# Side chains at the interface of a minibinder and nicotinamidase

The site on nicotinamidase poses a problem of mixed chemistry. It is built mostly from loops, in which prolines and aromatic rings lie among charged side chains and exposed backbone. A binder has to cover the nonpolar patches while accommodating the polar groups between them.

Target sequence: MPKEALIVVDMQRDFMPGGALPVPEGDTIIPKCNEYIKKFKEKGALIVATRDWHPPNHISFKERGGPWPPHCVQNTPGAEFVVDLPEDAIIISKATEPDKEAYSGFEGTNLAEILRENGVEKVYICGVATEYCVKATALDAVRHGFETYLLSDAVKGINPEDEKKALEEMKRAGVKIL

Starting minibinder, 69 residues: QKYFDPEEFELFLENSKKAGRLESAAYEGYRMYASYVAYTGENEDIREEFKEVYEELSEGLAEAEEAEQ

Predicted starting complex, target first:
Amino acid sequence: MPKEALIVVDMQRDFMPGGALPVPEGDTIIPKCNEYIKKFKEKGALIVATRDWHPPNHISFKERGGPWPPHCVQNTPGAEFVVDLPEDAIIISKATEPDKEAYSGFEGTNLAEILRENGVEKVYICGVATEYCVKATALDAVRHGFETYLLSDAVKGINPEDEKKALEEMKRAGVKIL
Amino acid sequence: QKYFDPEEFELFLENSKKAGRLESAAYEGYRMYASYVAYTGENEDIREEFKEVYEELSEGLAEAEEAEQ
């Protein structure tokens, strides 16, 4: 049973340059994310990929008064992964209901249960965006009792000052920045 | 404020409340958006306005969190 999991956070087309809600230069971490996916898979670790998977009428979208343009809409190209996931990767879809938002891959999902059932003790986190879904997922991993690592060379954020604050917040919460 | 629409924010707060979401969650969501625009906005006027919006939403978030304890 795997003792380690890699959690690849929201590496989706809409969050890349040219997408509906881009992380500036978010595509630059794709090679490093793919390197980690391969490395962890070869070690026998569990590979998990989280995704925003919104209905078209999601509460966070501008037509509902929310702040965001439509993005990562269910069954659209924008929601597709941009990394090389193994066929047995566990896909965690979040924020799938019109009235529910989730930034953390743990929120409203069975991620914690899946990790525990697979004997996972350590989680390693990469993806986008550092100060948004990455931070939220890492903090929840700590709260759920996992030994939590952030792969800092494979995360990308939007606002450098908020990114810096997010790293400090994660560190204070017990996330180990690698 | 020229680019931030407070009526849209008030609608979001109302819709969030109807959906059973905490007020602090709505503030945090819009604050994230304000941070995004403060960095990525197409011109300096937009970026500066959303820096101010971010600070205002940060105050609202803190107040909502305090009330929810």
């Amino acid at each position: 049973m795997p003792k380690e999991a890699l959690i690849v956070v929201d590496m989706q087309r809409d969050f890349m340059p040219g997408g509906a809600l881009p992380v500036p230069e978010g595509d630059t971490i794709i090679p490093k994310c793919n390197e980690y996916i391969k490395k962890f898979k070869e070690k026998g670790a569990l590979i998990v990929a989280t995704r925003d998977w919104h209905p078209p009428n999601h509460i966070s979208f501008k037509e509902r008064g929310g702040p965001w343009p439509p993005h990562c809409v269910q069954n659209t190209p924008g929601a597709e992964f941009v990394v090389d996931l193994p066929e047995d990767a566990i896909i965690i879809s979040k924020a799938t209901e019109p009235d529910k938002e989730a930034y953390s891959g743990f929120e409203g999902t069975n991620l914690a249960e899946i990790l525990r059932e697979n004997g996972v003790e350590k989680v390693y986190i990469c993806g986008v965006a550092t100060e948004y879904c990455v931070k939220a997922t890492a903090l929840d991993a700590v709260r759920h009792g996992f030994e939590t690592y952030l792969l800092s060379d494979a995360v990308k954020g939007i606002n450098p000052e908020d990114e810096k604050k997010a790293l400090e917040e994660m560190k204070r919460a017990g996330v180990k920045i690698l | 404020q020229k680019y931030f629409d407070p009526e849209e924010f008030e609608l979001f707060l109302e819709n969030s409340k109807k959906a059973g979401r905490l007020e602090s969650a709505a503030y945090e969501g819009y604050r994230m958006y304000a941070s995004y625009v403060a960095y990525t906005g197409e011109n300096e006027d937009i970026r500066e306005e959303f820096k101010e919006v971010y600070e205002e939403l940060s105050e609202g978030l803190a107040e909502a969190e305090e009330a929810e304890q």

All structures here are predicted, and every change in binding is a model's estimate rather than a measurement. Each step makes one or two substitutions in the template, the best design so far, and is compared with it.

Binder helix 1 lies along the target loop from Ile59 to Pro67 and reaches target Asp99. Binder helix 2 crosses target Trp68, Tyr103 and Tyr132 and continues to the stretch from Ile158 to Asp162.

## The surface from Asp99 to Tyr103

Step 1 changes binder Ala19 to Gly. The alanine, in helix 1, packs against target Asp99. Computed binding goes down sharply, and the template is retained. The model cannot place the variant on the target with confidence. Glycine removes the methyl group and makes the backbone more flexible, so it may cost both a contact and some helix stability.

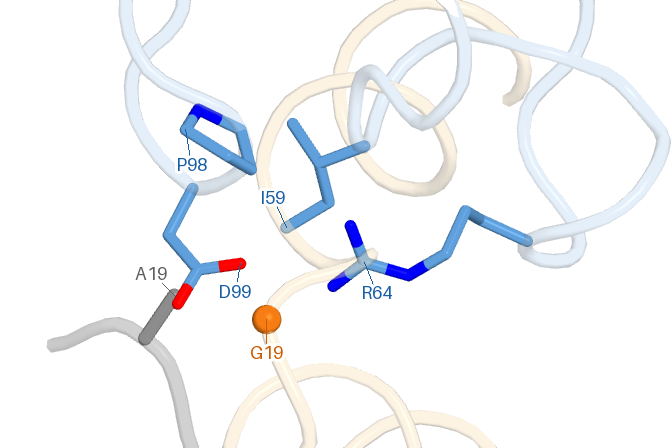
Ala19 to Gly, overlaid on the template's pose near target Ile59, Arg64 and Asp99, with the old side chain gray, the new one orange and target residues blue. These views use one predicted model apiece and draw its polar contacts as dashes; a bond that most other predictions lack is treated as absent in the text.

Step 2 combines binder Gly29 to Glu with Tyr54 to His. Gly29, in helix 2, only grazes target Pro67, Trp68 and Tyr103, while Tyr54, in helix 3, hardly reaches target Asp162. Computed binding goes up by a large margin, and this variant becomes the template.

Glu29 hydrogen bonds to target Trp68 and Tyr103 and packs against Tyr103 and Glu101, despite sharing a negative charge with the latter. His54 remains peripheral. A carboxylate suits the ring NH of tryptophan and the hydroxyl of tyrosine, which makes Glu29 the likelier source of the gain, although the two substitutions are not tested separately.

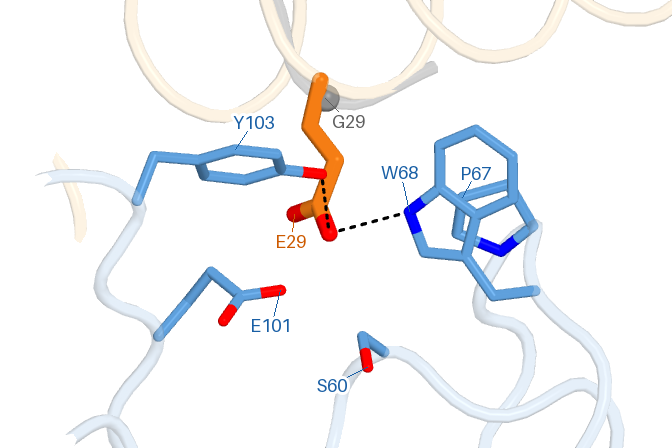
Gly29 to Glu, with target Pro67, Trp68, Glu101 and Tyr103.

## The loop from Ile59 to Pro67

Step 3 changes binder Glu8 to Arg, replacing a helix 1 residue that makes only marginal contact with target Gly65. Computed binding goes up, and Arg8 joins Glu29 and His54 in the template.

The arginine packs against target Lys62 and Gly65 and hydrogen bonds to the backbone of Gly66, though it brings its positive charge close to Lys62. Elsewhere, binder Leu11 gains contact with target Arg64 and binder Glu29 with Pro67, while binder Tyr33 loses a hydrogen bond to Lys62. The benefit could come from the new contacts or simply from removing an acid beside a loop lined with backbone carbonyls.

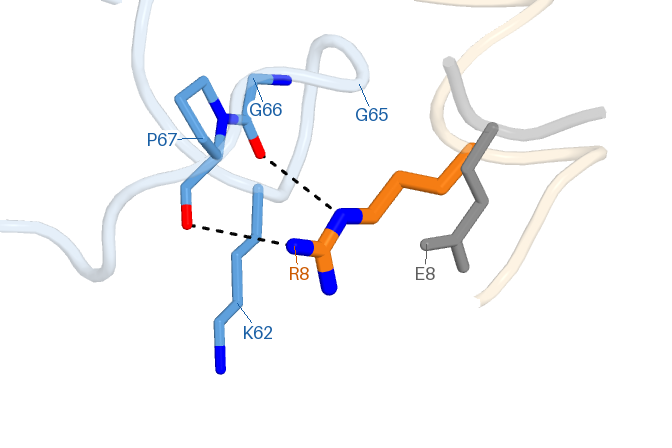
Glu8 to Arg, with target Lys62, Gly65, Gly66 and Pro67.

Step 4 pairs binder Phe12 to Gln with Tyr33 to Ser. Phe12, in helix 1, covers target Ile59, Gly65, Gly66 and Pro67, and Tyr33, in helix 2, rests on Pro67 and Trp68. Computed binding goes down steeply, so neither is kept. No reliable bound arrangement emerges. Replacing both rings with polar groups probably strips much of the nonpolar cover from Pro67 and its neighbors, but each substitution's share is unknown.

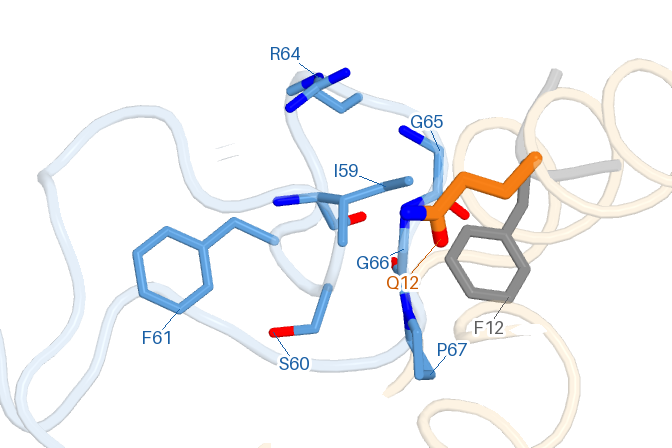
Phe12 to Gln, overlaid on the template's pose beside target Ile59, Gly65, Gly66 and Pro67.

## The aromatic face of helix 2

Step 5 changes binder Tyr39 to Phe at a position that packs against target Ile158, Asn159 and Pro160. Computed binding is essentially unchanged, and the template keeps its tyrosine. Phenylalanine touches the same residues, suggesting that the ring supplies the contact and the hydroxyl adds little.

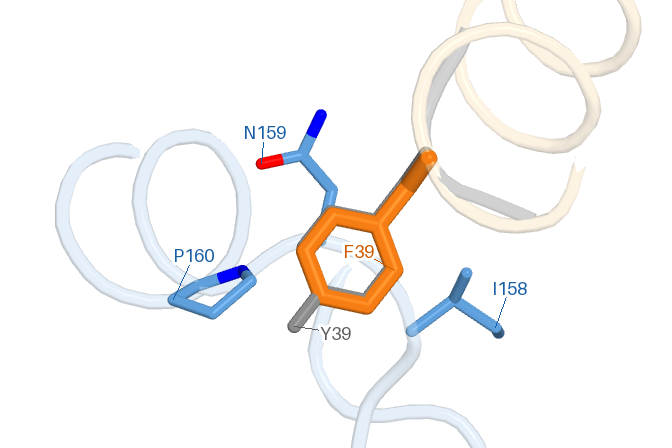
Tyr39 to Phe, with target Ile158, Asn159 and Pro160.

Step 6 changes binder Tyr33 to Val, exchanging the ring that lies on target Pro67 and Trp68 for a short, branched group. Computed binding goes down a long way, and Tyr33 stays.

Valine still touches both residues, and binder Tyr3 and Met32 pick up contacts with target Pro69 and Trp68, respectively. However, binder Glu29 loses its hydrogen bond to Trp68, and binder Arg21 leaves target Glu101. The broad ring probably fills this space and supports neighboring contacts in a way that a small side chain cannot, which also fits the serine in step 4.

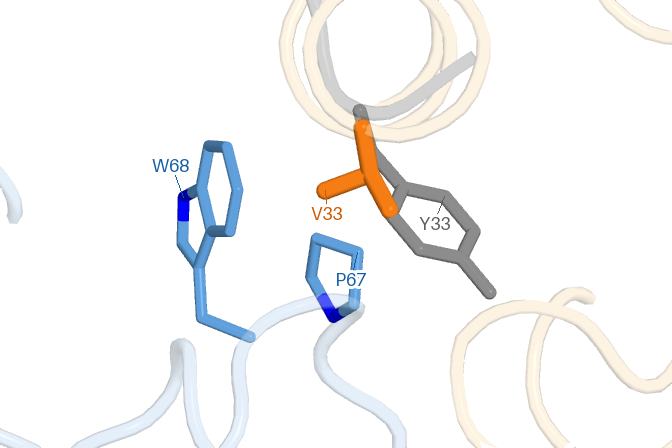
Tyr33 to Val, with target Pro67 and Trp68.

## Helix 1 beside Gly65

Step 7 introduces binder Arg8 to His and Leu11 to Asn. Arg8 contacts target Lys62, Gly65 and the Gly66 backbone, and Leu11 packs against Arg64 and Gly65. With this pair, computed binding goes down, and the template stands.

His8 hydrogen bonds to the backbone of both target glycines, but Asn11 makes no persistent contact. Binder Tyr33 regains its bond to target Lys62, while binder Phe12 loses Ile59 and binder Tyr30 loses its Gly65 backbone bond and its packing on Gly66. Looser packing along the loop may outweigh the added hydrogen bonds, though neither substitution can be singled out.

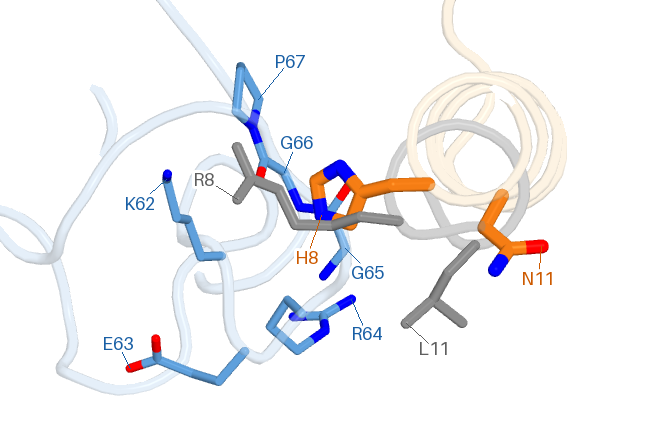
Arg8 to His and Leu11 to Asn, with the target loop from Lys62 to Pro67.

## The patch around Pro22 and Ile158

Step 8 makes binder Tyr36 to Phe together with Tyr39 to Phe. Tyr36, in helix 2, packs against target Leu21, Trp68 and Ile158 and hydrogen bonds to the backbone of Pro22. Tyr39 lies on Ile158, Asn159 and Pro160. Computed binding goes down, and both tyrosines are retained. The two new rings preserve the packing, but the Pro22 bond is gone. Since Phe39 alone is neutral, the likely cause is at position 36.

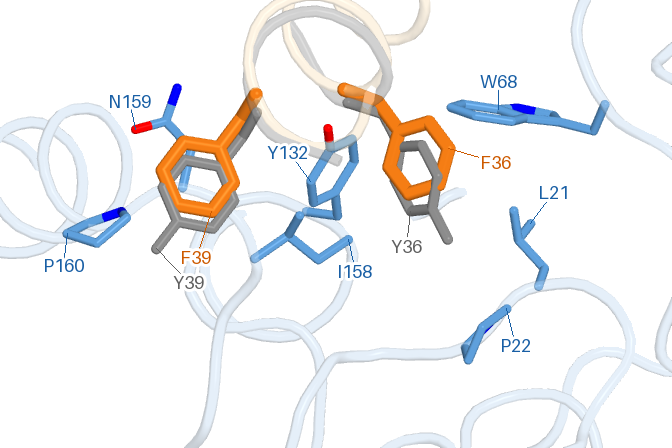
Tyr36 to Phe and Tyr39 to Phe, with target Leu21, Pro22, Trp68, Ile158 and Pro160.

Step 9 makes binder Tyr36 to Phe alone, removing the hydroxyl that reaches the target Pro22 backbone. Again computed binding goes down, leaving the template as it is. Phe36 contacts target Trp68 and Ile158 but no longer Leu21, and binder Arg8 loses its bond to Gly66. The missing Pro22 bond is common to both Phe36 variants, which suggests that this hydroxyl, unlike that of Tyr39, helps anchor the helix.

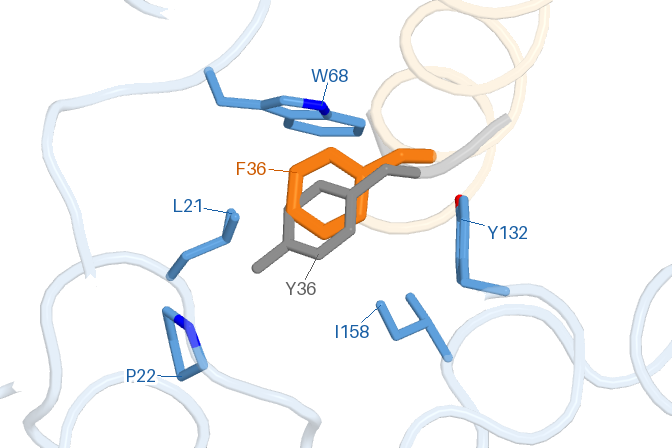
Tyr36 to Phe, with target Leu21, Pro22, Trp68 and Ile158.

## Nonpolar contacts near Arg64 and Tyr132

Step 10 changes binder Leu11 to Ile, an isomer of the side chain that touches target Arg64 and Gly65. Computed binding holds about level, and Leu11 remains. Isoleucine keeps only the Gly65 contact, so packing against Arg64 appears dispensable when a similar aliphatic group occupies the position.

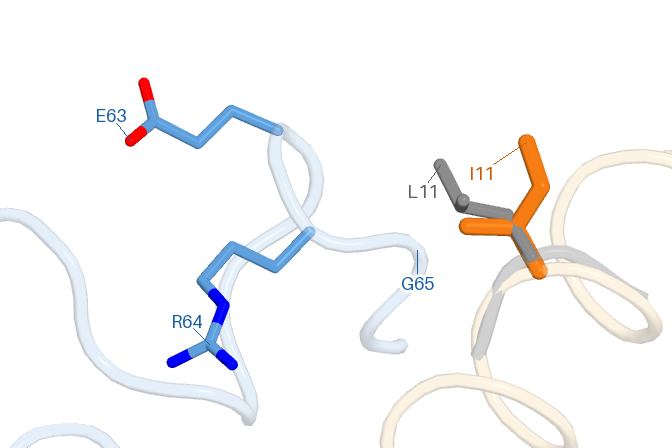
Leu11 to Ile, with target Glu63, Arg64 and Gly65.

Step 11 changes binder Met32 to Ile. This helix 2 methionine packs against target Tyr103 and Tyr132, and its backbone hydrogen bonds to Tyr132. There is little change in computed binding, and the substitution is not adopted. Isoleucine touches both tyrosines and adds Trp68, but the backbone bond is absent. The gain and loss may offset each other, with either medium-sized nonpolar group suiting these aromatic neighbors.

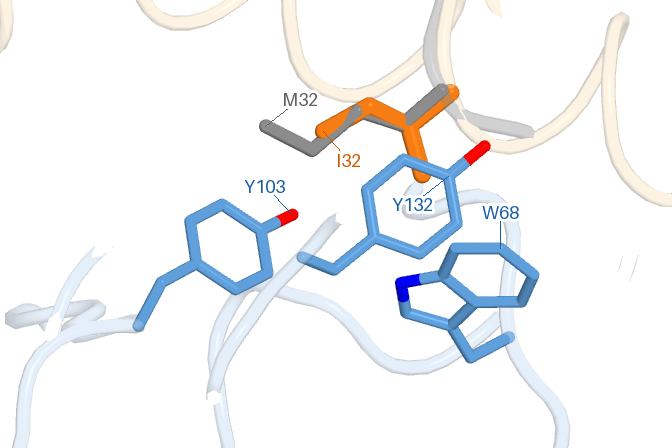
Met32 to Ile, with target Trp68, Tyr103 and Tyr132.

Step 12 combines binder Leu11 to Gln with Phe12 to Leu. Leu11 contacts target Arg64 and Gly65, while Phe12 spans Ile59, Gly65, Gly66 and Pro67. Computed binding goes down, and the pair is set aside.

Gln11 keeps the leucine's contacts and adds a hydrogen bond to the target Glu63 backbone, whereas Leu12 falls short of Pro67. Binder Arg21 shifts from target Glu101 to Ile59, binder Arg8 loses its Gly66 bond, and binder Glu29 stops packing on Tyr103. Reduced cover of Pro67 is a plausible cause, but the polar group at position 11 may also contribute.

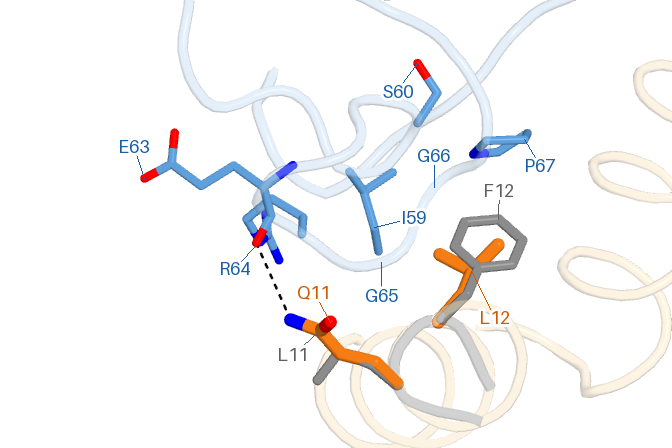
Leu11 to Gln and Phe12 to Leu, with target Ile59 and the stretch from Glu63 to Pro67.

## Contacts across both helices

Step 13 pairs binder Arg8 to Glu with Tyr36 to Val. Arg8 lies against target Lys62, Gly65 and Gly66, and Tyr36 against Leu21, Pro22, Trp68 and Ile158. Computed binding goes down sharply, and the template is unchanged.

Glu8 merely brushes Lys62 and Gly65, despite being opposite in charge to the lysine. Val36 retains Trp68 and Ile158 but loses Leu21 and the Pro22 bond. Both probably contribute, since one reverses step 3 and the other removes the ring as well as the hydroxyl examined in step 9.

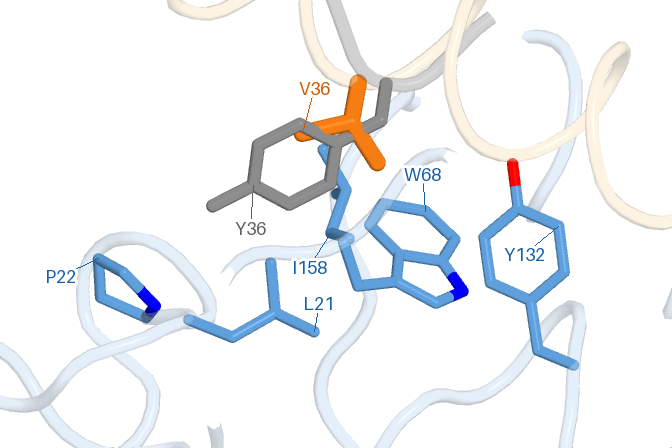
Tyr36 to Val, with target Leu21, Pro22, Trp68 and Ile158.

Step 14 introduces binder Ala19 to Lys and Met32 to Phe. Ala19 touches target Asp99, and Met32 sits against Tyr103 and Tyr132. By a wide margin, computed binding goes down, and neither is carried forward.

Lys19 forms a salt bridge with Asp99 and touches Ile59, but it also approaches the positive charge of target Arg64. Phe32 keeps the methionine's contacts and adds Trp68. Binder Arg8 gains a bond to the target Lys62 backbone, while binder Leu11 loses both of its contacts. Repulsion or added bulk may displace helix 1, although the contacts do not reveal which substitution is responsible.

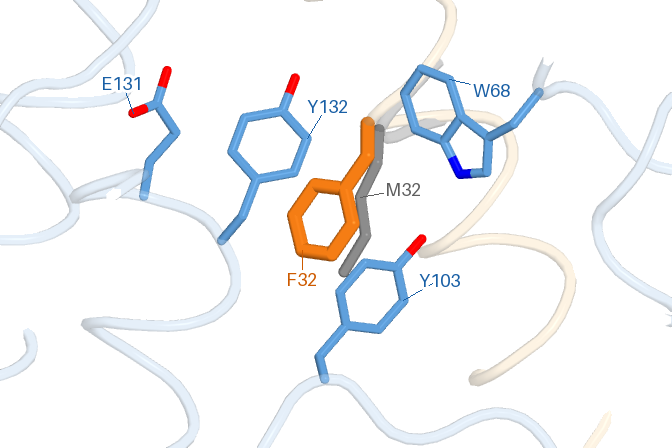
Met32 to Phe, with target Trp68, Tyr103, Glu131 and Tyr132.

Step 15 makes binder Leu11 to Phe and Tyr36 to His. Leu11 packs on target Arg64 and Gly65, and Tyr36 bridges Leu21, Trp68 and Ile158 while bonding to Pro22. Computed binding goes down heavily, so the template stays. The model finds no convincing placement for this variant. Histidine is shorter and more polar than tyrosine and may miss the Pro22 backbone, while Phe11 could crowd the loop. Their effects are not separated.

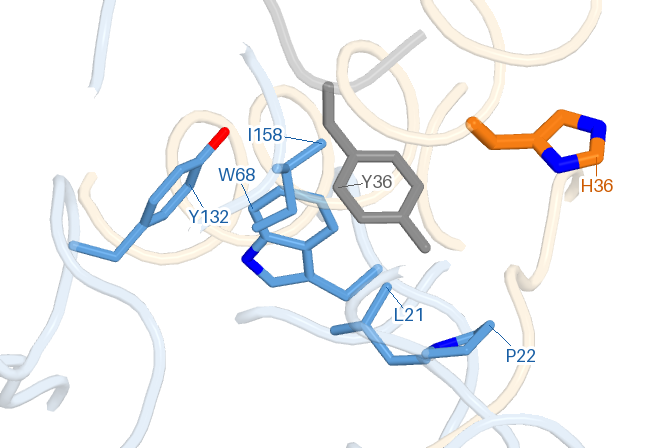
Tyr36 to His, overlaid on the template's pose near target Leu21, Pro22, Trp68 and Ile158.

## The two flanks of Pro67

Step 16 changes binder Glu29 to Phe. The glutamate hydrogen bonds to target Trp68 and Tyr103 and packs against Pro67, Glu101 and Tyr103. The result is a large loss: computed binding goes down, and Glu29 is retained.

Phenylalanine touches all of these residues plus Ser60 and removes the like-charge pairing with Glu101, but it forms neither hydrogen bond. Binder Asn15 gains target Ile59, while binder Phe12 loses Pro67 and binder Arg8 loses its Gly66 bond. Together with step 2, this suggests that the position needs a hydrogen bond acceptor more than it needs bulk.

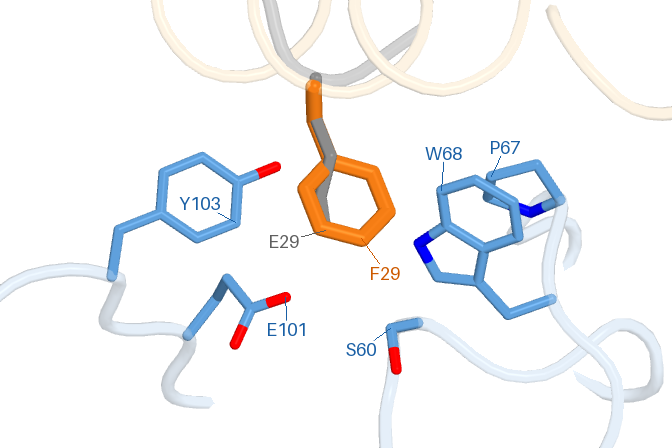
Glu29 to Phe, with target Ser60, Pro67, Trp68, Glu101 and Tyr103.

Step 17 changes binder Arg8 to Pro, replacing the side chain that packs on target Lys62 and Gly65 and bonds to Gly66. Computed binding stays about the same, and the template keeps Arg8. Proline scarcely touches Gly65, so the arginine's contacts are apparently not essential. The gain in step 3 may owe more to removing glutamate, or proline, which is often tolerated near the start of a helix, may compensate by stiffening the backbone.

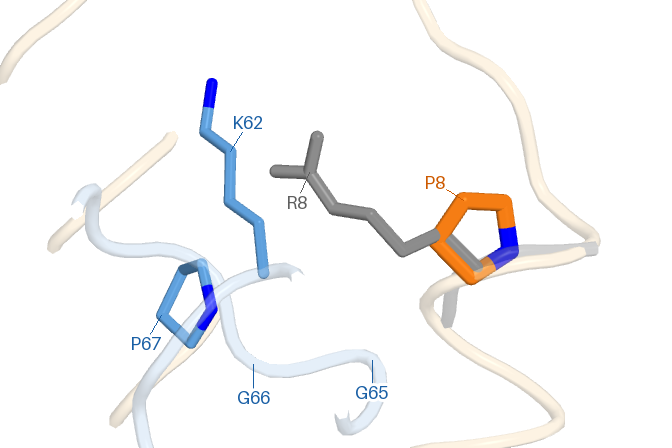
Arg8 to Pro, with target Lys62, Gly65, Gly66 and Pro67.

## The complete interface

The best design is the template established in step 3, carrying Glu8 to Arg, Gly29 to Glu and Tyr54 to His. Its computed binding is far above that of the starting design, and its interface is predicted with confidence.

Final sequence: QKYFDPERFELFLENSKKAGRLESAAYEEYRMYASYVAYTGENEDIREEFKEVHEELSEGLAEAEEAEQ

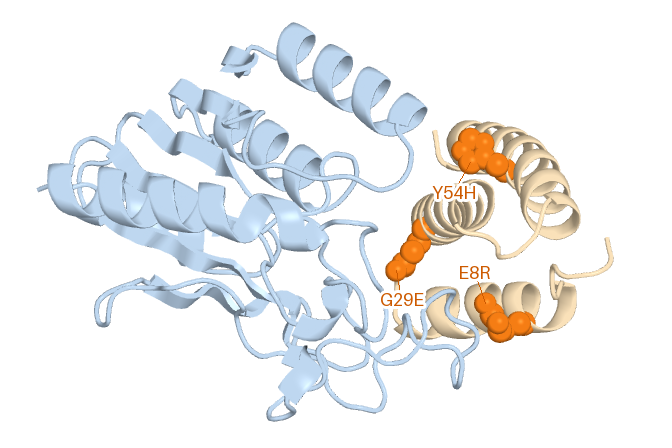
The final complex, with the target pale blue, the binder pale orange and the side chains that differ from the start as orange spheres.

The predictions favor a binder that combines aromatic packing with a few well-placed hydrogen bonds. Three helix 2 positions carry the clearest requirements. Position 29 favors glutamate, bonding to target Trp68 and Tyr103 even with Glu101 nearby. Position 33 favors tyrosine's broad ring over Pro67 and Trp68. Position 36 favors tyrosine, with its ring among Leu21, Trp68 and Ile158 and its hydroxyl at the Pro22 backbone. In helix 1, the predictions favor alanine at 19 and, on the evidence of paired substitutions only, phenylalanine at 12.

Other binder positions allow more choice. Computed binding is similar with arginine or proline at 8, leucine or isoleucine at 11, methionine or isoleucine at 32, and tyrosine or phenylalanine at 39.

The predictions disfavor glutamate at 8, glycine at 19, phenylalanine at 29, a small side chain at 33 and loss of the hydroxyl at 36. Extra contacts, even a salt bridge, do not ensure better computed binding when the existing packing and hydrogen bonds are disturbed.